A minibinder against a pyridoxamine 5'-phosphate oxidase N-terminal domain-containing protein

The binder covered a largely hydrophobic patch of beta strands, bordered by more polar loops, on its target, a pyridoxamine 5'-phosphate oxidase N-terminal domain-containing protein from Micromonosporaceae. It was 73 residues long and met this surface mainly with its first two helices.

Target sequence: MTTKRGARRGSPRRHRYRRLPQPDEQRPPDGHLTSRQPLSHEETQVTQPLHAEPLTSRQPGTPWSEAMERLGTADAYWLVTTGADARPHMVPVLAVLVDGTLHFATSGRSSKARNLAINPECVIAANAPSIDVVHGRATKVHRNDRLRDVAHAYAQKYDWHVTARDGALHDADGAPTAGPPPYDAYALTPTSAYGFATSEALSSTRWRRHDECDQ

Starting binder: DDDDDDKLYKAKLGFANVVAEFINEQREKKGKELFTLKEIAEIIFDIMLDYYGDSEDEEKRKLLKKMKKRLKK

The predicted pose of the binder on its target:
Amino acid sequence: MTTKRGARRGSPRRHRYRRLPQPDEQRPPDGHLTSRQPLSHEETQVTQPLHAEPLTSRQPGTPWSEAMERLGTADAYWLVTTGADARPHMVPVLAVLVDGTLHFATSGRSSKARNLAINPECVIAANAPSIDVVHGRATKVHRNDRLRDVAHAYAQKYDWHVTARDGALHDADGAPTAGPPPYDAYALTPTSAYGFATSEALSSTRWRRHDECDQ
Amino acid sequence: DDDDDDKLYKAKLGFANVVAEFINEQREKKGKELFTLKEIAEIIFDIMLDYYGDSEDEEKRKLLKKMKKRLKK
């Protein structure tokens, strides 16, 4: 009889999602569904870089592409979402950089997925040489060719092996920290960001969208 | 030494401020009571501390405890 799994130490540390305490401010949900959401300028093309503004007046800020590459090197990230009645939720996630855009995958049954279906706005943050915090919108990736790129990035960064098919990621063995398959992948379209320097060698920077994309 | 801790503390407060602004923007749209920055920062540091409480990363735990003491009223 085979043992299954290679009985080896060095198994990765498990990642636990944190249970966000429920605030006592839970009221009955508002009877009106106010999520308005007129088509705003923040829905411009995601490929446009954010404009860097230094938080000190004399030093240039870090260019957006450099900041995004730096953010992509972090081991883990904090994801902040809101759900029904704007109830906040903050948990760790694993994420990968694909073509300059940060992506993360989660089980379709997760609280993250439910929250993002209600409100795609979120904040994602990580420690890098600075503390980088990005506000943006997380939207599902449906194309299998893009999902294959995401799957490849997860394999390279975390040794997590999934396959792309039928608009989702699939893992034959299941990953304990990812929840049950299938997994939805989300692409983060940034609208603003901050990098808070943690040493004298770095400069703090704010990134924000240029306005209209007329040209 | 103390300058490095101060910069990291201020960087973590910057992160907490961005999160608080985001959360409160969403809550304002729903007519919900807003959080103060201090309330959000305490919640964030508690969540992070509890997360590292299940890991062997003692240095991160010590740093978060120091920051939480500094945040006290």
């Amino acid at each position: 009889m085979t043992t299954k799994r290679g009985a080896r130490r060095g198994s990765p540390r498990r990642h636990r999602y944190r249970r966000l305490p429920q605030p006592d401010e839970q009221r009955p949900p508002d009877g009106h569904l106010t999520s308005r959401q007129p088509l705003s300028h923040e829905e411009t093309q995601v490929t446009q870089p954010l404009h860097a503004e230094p938080l000190t007046s004399r030093q240039p800020g870090t260019p957006w592409s450099e900041a995004m590459e730096r953010l992509g090197t972090a081991d883990a990230y904090w994801l902040v979402t809101t759900g029904a009645d704007a109830r906040p939720h903050m948990v760790p996630v694993l994420a990968v950089l694909v073509d300059g855009t940060l992506h993360f995958a989660t089980s379709g049954r997760s609280s993250k997925a439910r929250n993002l279906a209600i409100n795609p706005e979120c904040v994602i943050a990580a420690n890098a040489p600075s503390i980088d915090v990005v506000h943006g919108r997380a939207t599902k990736v449906h194309r299998n060719d893009r999902l294959r790129d995401v799957a490849h990035a997860y394999a390279q960064k975390y040794d997590w092996h999934v396959t792309a098919r039928d608009g989702a990621l699939h893992d034959a063995d299941g990953a304990p920290t990812a929840g049950p398959p299938p997994y939805d992948a989300y692409a983060l379209t940034p609208t603003s960001a901050y990098g808070f320097a943690t040493s004298e060698a770095l400069s703090s920077t704010r990134w924000r969208r240029h306005d209209e994309c007329d040209q | 030494d103390d300058d490095d801790d101060d910069k990291l503390y201020k960087a973590k407060l910057g992160f907490a401020n961005v999160v608080a602004e985001f959360i409160n923007e969403q809550r304002e749209k729903k007519g919900k009571e807003l959080f103060t920055l201090k309330e959000i920062a305490e919640i964030i540091f508690d969540i992070m501390l509890d997360y590292y409480g299940d890991s062997e990363d003692e240095e991160k735990r010590k740093l978060l405890k120091k920051m939480k003491k500094r945040l006290k009223k």

All structures and outcomes here were computed, and none was measured in an experiment. Each round applied mutations to the template, the best design so far, and was compared with it. Mutated residues always belong to the binder, and the residues they touch to the target.

Round 1. Lys7→Tyr and Lys30→Ile changed opposite ends of helix 1. Lys7 had lain against target Thr198, Ser199 and Glu200, forming a salt bridge with the last, while Lys30 touched Ala86. The pair was predicted to boost binding and entered the template. The binder shifted, and both positions kept their neighbours, without the salt bridge. Less flexible, uncharged side chains may have fitted these loops better, though neither mutation was tested alone.

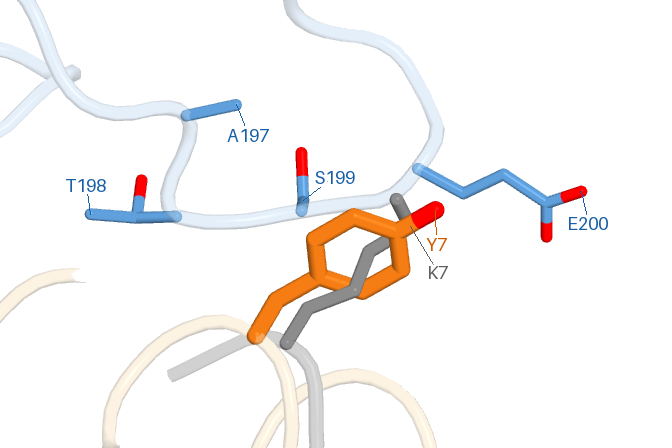
Lys7→Tyr beside target Thr198, Ser199 and Glu200, with the old side chain gray, the new one orange and target residues blue. Throughout, dashed lines are the polar contacts of just the one model drawn; only those that persist from model to model count as bonds in the text.

Round 2. Tyr7→Val came with Phe22→Pro in helix 1. Tyr7 had rested on the target's Thr198 loop, and Phe22 on a broad patch including Val80, Val123 and His135. Predicted binding hardly changed, so the template stayed. Val7 still reached the loop, but Pro22 touched only His135. The contacts did not explain why this cost so little, especially as proline tends to disrupt helices.

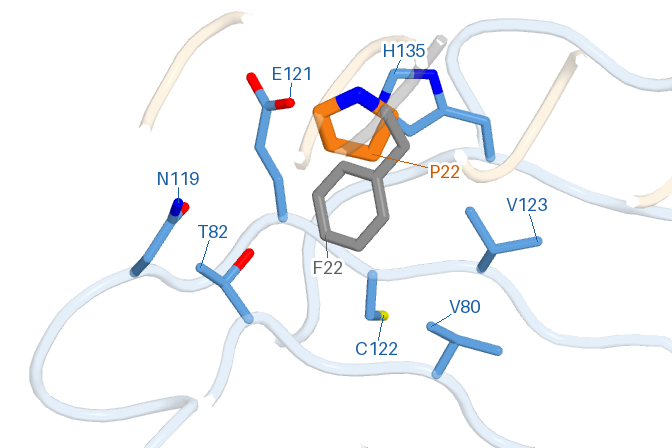
Phe22→Pro among target Val80, Thr82, Glu121, Val123 and His135.

Round 3. Glu25→Gly removed a helix 1 charge near target Glu121, and Ile47→Val shortened a helix 2 residue touching Met90. Together they were predicted to boost binding, and both were carried forward. Gly25 made no lasting contact, while Val47 reached Trp78 as well as Met90. Relief of repulsion between the glutamates, a better fit for helix 2, or both could account for the gain.

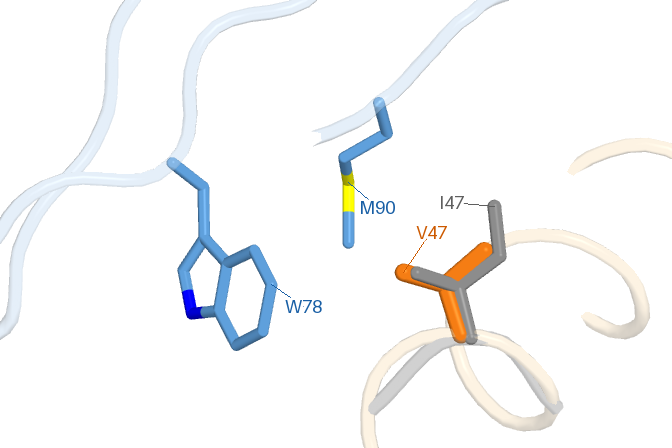
Ile47→Val next to target Trp78 and Met90.

Round 4. Tyr51→His altered a helix 2 ring lying on target Trp78 and Pro92, and Leu64→His a helix 3 residue with no stable target contact. This combination was predicted to diminish binding greatly. His51 kept both partners, but the binder moved and its Val18 left target Val123. A polar residue at position 64 might have disturbed the binder's own fold, or histidine might have packed less well at 51.

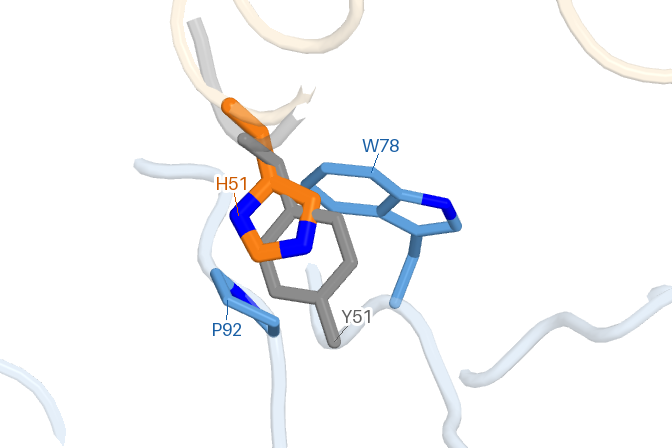
Tyr51→His at target Trp78 and Pro92, with the old binder overlaid on the new pose.

Round 5. Asp4→Glu and Ile30→Lys both fell in helix 1, where Asp4 had grazed target Thr198 and Ser199 and Ile30 had covered Asp85 and Ala86. The prediction stayed level. Glu4 brushed Thr198, and Lys30 retained Ala86. Since restoring this lysine cost little, Tyr7 may have mattered more in round 1.

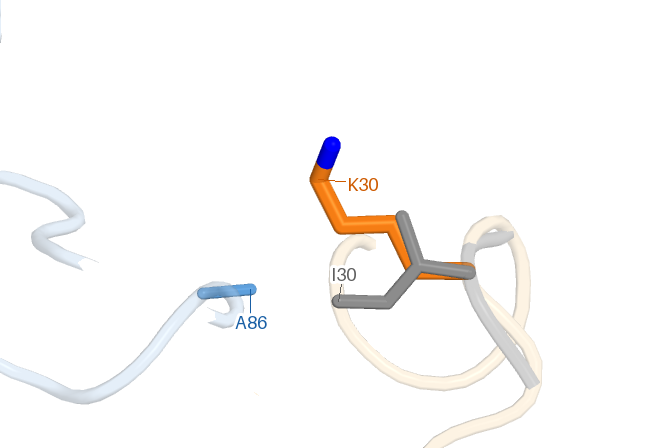
Ile30→Lys by target Ala86, with the old binder overlaid.

Round 6. Lys32→Leu, at a loop position skimming target Asp85, accompanied Tyr51→His at the Trp78 and Pro92 contact. Modelled binding was much the same. Leu32 only brushed Asp85 and Ala86, and His51 preserved the tyrosine's contacts. That made Leu64→His the likelier cause of the drop in round 4.

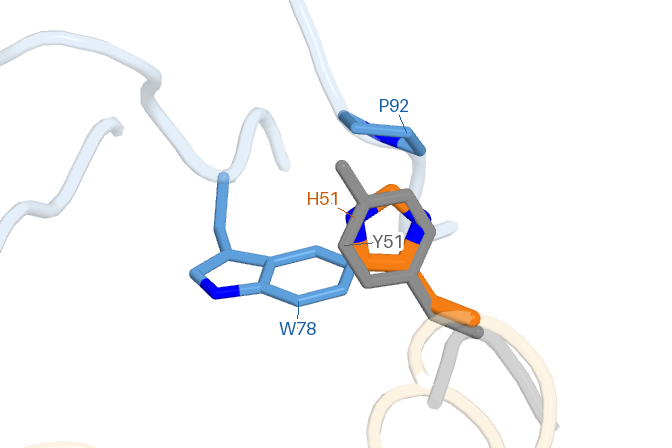
Tyr51→His against target Trp78 and Pro92.

Round 7. Gln26→Val replaced a helix 1 residue hydrogen-bonded to target Asn119, and Phe35→Tyr a loop residue resting on Arg87 and Pro88. Neither a boost nor a loss was predicted. In a shifted pose, Val26 met Thr82 and Tyr35 stayed on Pro88. The hydrogen bond was perhaps worth little, as is common where water competes, or new contacts offset its loss.

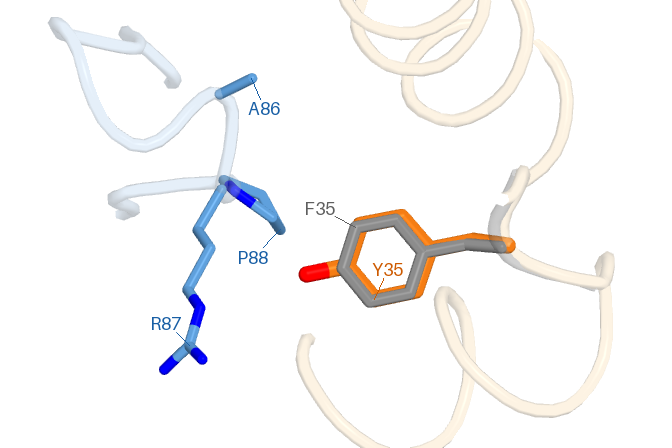
Phe35→Tyr near target Ala86, Arg87 and Pro88.

Round 8. Gln26→Val and Tyr51→His were combined, changing the partners of target Asn119 and of Trp78 and Pro92. Computed binding held steady. His51 kept its neighbours, while Val26 merely grazed Thr82, Ala86 and Asn119, again suggesting that the glutamine's hydrogen bond was dispensable.

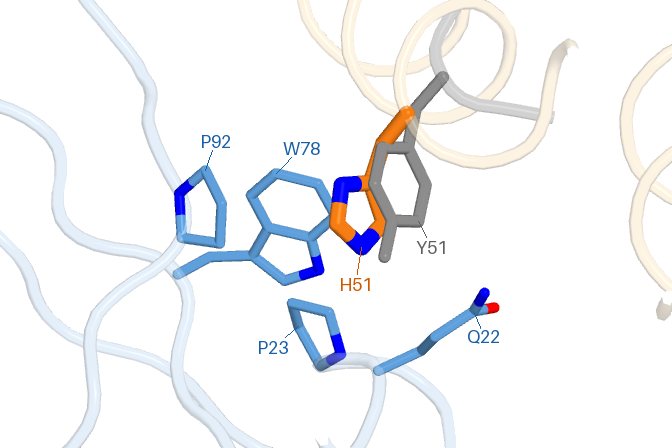
Tyr51→His with target Gln22, Pro23, Trp78 and Pro92.

Round 9. Helix 1 received Lys12→Leu and Val18→Gln. Lys12 had scarcely reached target Ile131, whereas Val18 sat on Val123, Val133, Tyr194 and Phe196. The pair left predicted binding about where it was. Leu12 settled on Ile131, and Gln18 lost Val123 but hydrogen-bonded to His135. These gains may have balanced the cost of placing an amide on a hydrophobic surface.

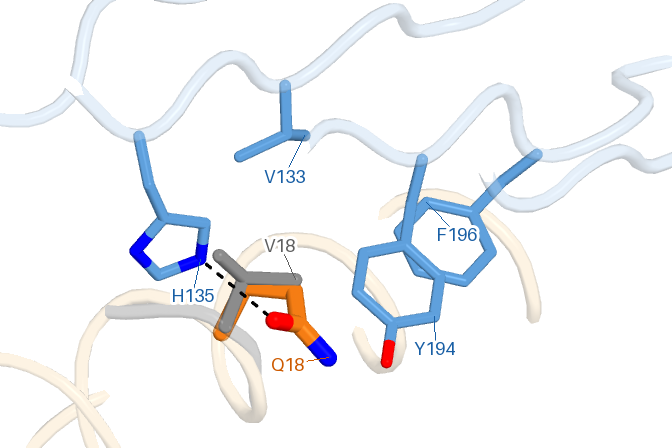
Val18→Gln among target Val133, His135, Tyr194 and Phe196, with the old binder overlaid.

Round 10. Ala11→Arg and Val19→Ile enlarged two helix 1 residues, the first facing target Ile131 and Phe196, the second Val80. Binding was predicted to diminish sharply. Arg11 formed a salt bridge with Asp132 and Ile19 stayed on Val80, but the pose changed and binder Val18 lost Val123 and Phe196. Added bulk probably displaced the helix, outweighing the new charge pair.

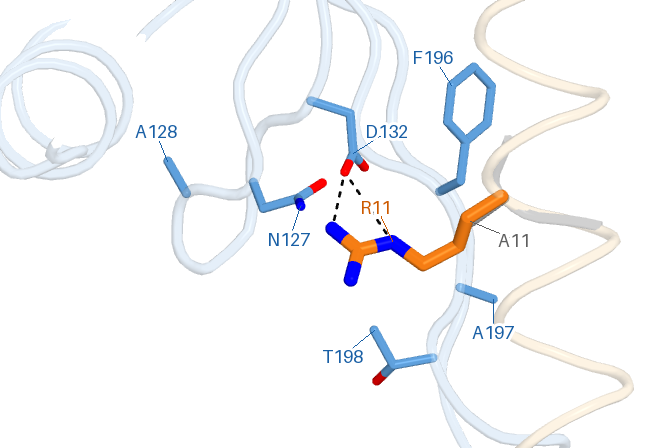
Ala11→Arg near target Asp132, Phe196 and Thr198, with the old binder overlaid.

Round 11. Gly14→Ala added a methyl group where helix 1 skimmed target Phe196, and Met48→Phe put a ring where helix 2 met Trp78 and Met90. The two were predicted to diminish binding. Ala14 pressed on Phe196 and Phe48 kept both partners, yet the binder shifted, parting its Val18 from Phe196 and its Leu8 from Thr198. Either replacement could have crowded the interface.

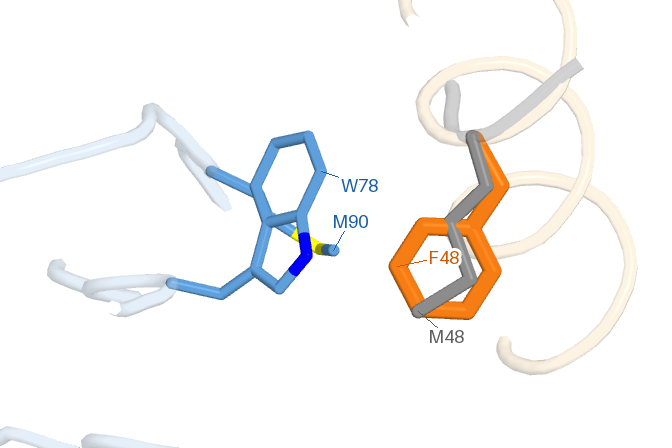
Met48→Phe at target Trp78 and Met90, with the old binder overlaid.

Round 12. Ala11→Ile and Gly14→Tyr lay one helical turn apart, where alanine had touched target Ile131 and Phe196 and glycine had just reached Phe196. Diminished binding was predicted. Ile11 retained only Ile131, and Tyr14 lay on Phe196, which lost contact with binder Val18 as the pose moved. The larger side chains seemed to prop the helix away from the strands.

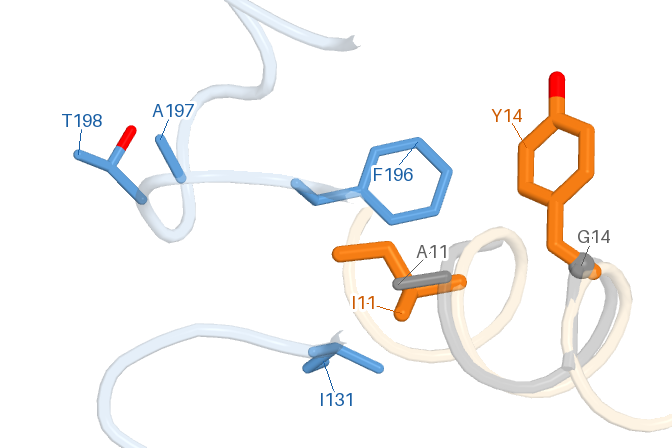
Ala11→Ile and Gly14→Tyr facing target Ile131, Phe196, Ala197 and Thr198.

Round 13. Lys12→Phe, at the light contact with target Ile131, was paired with Tyr51→His, over Trp78 and Pro92. No clear change in binding was predicted. Phe12 leaned on Ile131, His51 kept both partners, and the remaining contacts held. As in round 9, closer contact at position 12 brought no evident benefit, perhaps because it lay at the interface's rim.

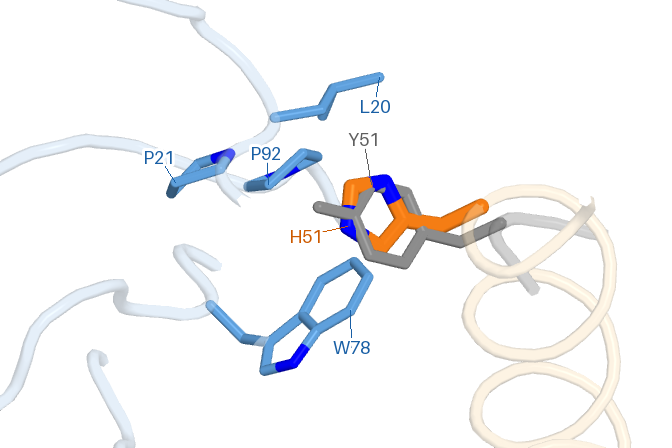
Tyr51→His with target Leu20, Pro21, Trp78 and Pro92.

Round 14. Lys12→Phe came with Phe35→Leu. The lysine had grazed target Ile131, and Phe35 had covered Arg87 and Pro88. Expected binding roughly matched the template's. Phe12 again met Ile131 and Leu35 held only Pro88, suggesting that the binder's loop did not need an aromatic ring.

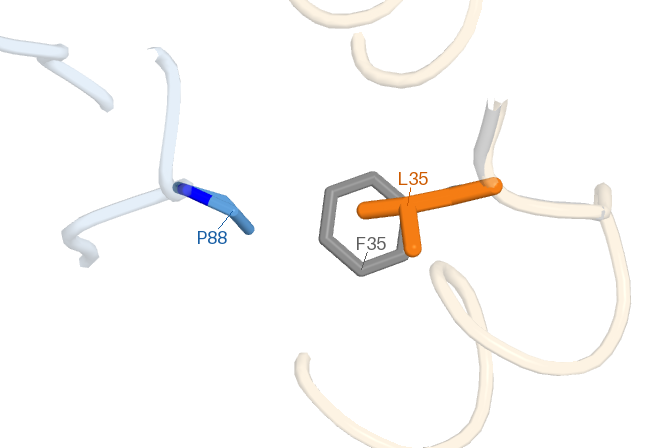
Phe35→Leu beside target Pro88, with the old binder overlaid.

Round 15. Phe22→Tyr added a hydroxyl to the ring on the target's Val80 and Val123 patch, while Phe35→Thr shrank the residue on Arg87 and Pro88. The design was predicted to bind about as well as the template. Tyr22 hydrogen-bonded to the backbone of Thr82 and Glu121, and Thr35 had no persistent contact. Gain and loss may have cancelled, or both may have been small.

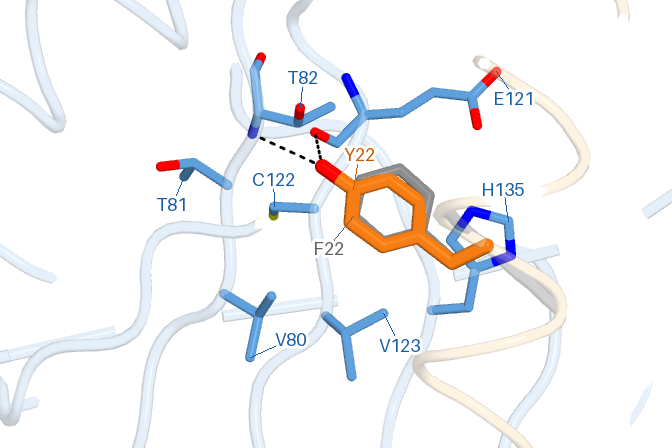
Phe22→Tyr among target Val80, Thr82, Glu121 and Val123, with the old binder overlaid.

Round 16. Gly14→Arg, at the faint contact with target Phe196, joined Phe35→Leu, over Arg87 and Pro88. These mutations were predicted to diminish binding severely. Leu35 kept Pro88 and Arg14 lay on Phe196, but binder Ala11 lost both Ile131 and Phe196. Because Leu35 had been tolerated in round 14, the long, charged arginine was the more probable cause.

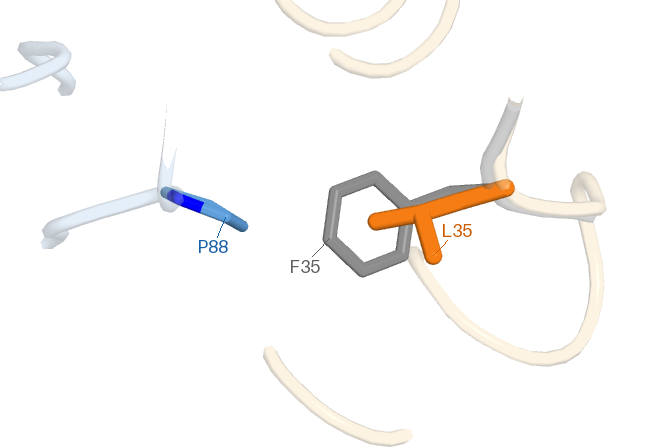
Phe35→Leu at target Pro88, with the old binder overlaid.

Round 17. Ala11→Leu and Gln26→Tyr replaced the alanine on target Ile131 and Phe196 and the glutamine bonded to Asn119. The prediction was for diminished binding. Leu11 touched Phe196 and Thr198, and Tyr26 spread over Thr82, Ala86 and Asn119, while the binder moved and its Tyr7 left Ser199 and Glu200. Crowding at position 11 would fit rounds 10 and 12, although Tyr26 could have contributed.

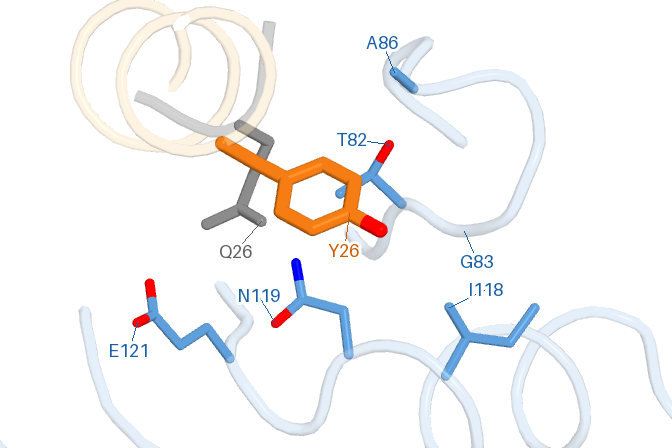
Gln26→Tyr near target Thr82, Ala86, Asn119 and Glu121.

Round 18. Phe15→Val and Val19→Tyr redistributed bulk in the middle of helix 1, where Phe15 had contacted target Met90, Ala125 and Val133, and Val19 had touched Val80. Binding was predicted to diminish by a wide margin, and the template was kept. In an altered pose, Val15 met Ile131, Val133 and Phe196, while Tyr19 reached Val80, Met90 and Val123. A ring one turn along apparently could not stand in for Phe15, and may itself have been too large.

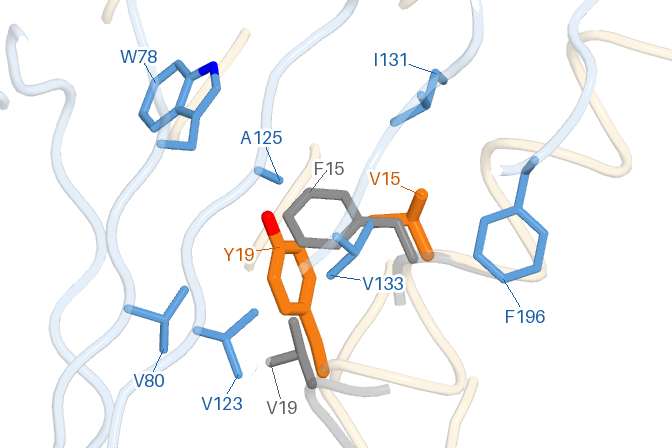
Phe15→Val and Val19→Tyr over target Val80, Val123, Ala125, Ile131, Val133 and Phe196.

The best design was the one from round 3, carrying Lys7→Tyr, Glu25→Gly, Lys30→Ile and Ile47→Val. Together these were predicted to boost binding greatly over the start, and the interface was modelled with confidence.

Final binder: DDDDDDYLYKAKLGFANVVAEFINGQREKIGKELFTLKEIAEIIFDVMLDYYGDSEDEEKRKLLKKMKKRLKK

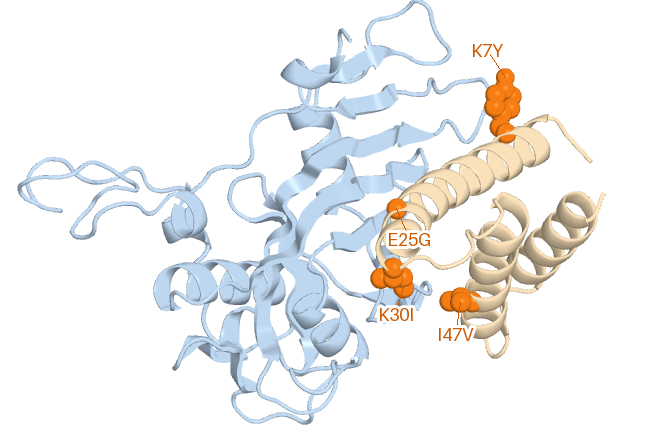
The final complex, with the target pale blue, the binder pale orange and side chains that differ from the start as orange spheres.

The predictions favored a binder whose first helix lay close against the target's hydrophobic strands. That meant small residues, Ala11 and Gly14, opposite target Phe196, followed by nonpolar Phe15, Val18, Val19, Phe22 and Ile23. On helix 2, hydrophobic Ile44, Val47, Met48 and Tyr51 covered the patch formed by target Trp78, Met90 and Pro92. At the edges, the favored design had uncharged residues at binder positions 7 and 30 and no acid at 25, opposite target Glu121. Binder positions 12, 18, 22, 26, 35 and 51 accepted some substitutions without predicted gain, even when these added hydrogen bonds.

The predictions argued against enlarging binder residue 11 or 14, moving the ring from 15 to 19 and, probably, making Leu64 polar. Because mutations came in pairs, each of these remained an inference. The most consistent pattern was that every design with more bulk at 11 or 14 was predicted to bind less well, whatever new contacts it made.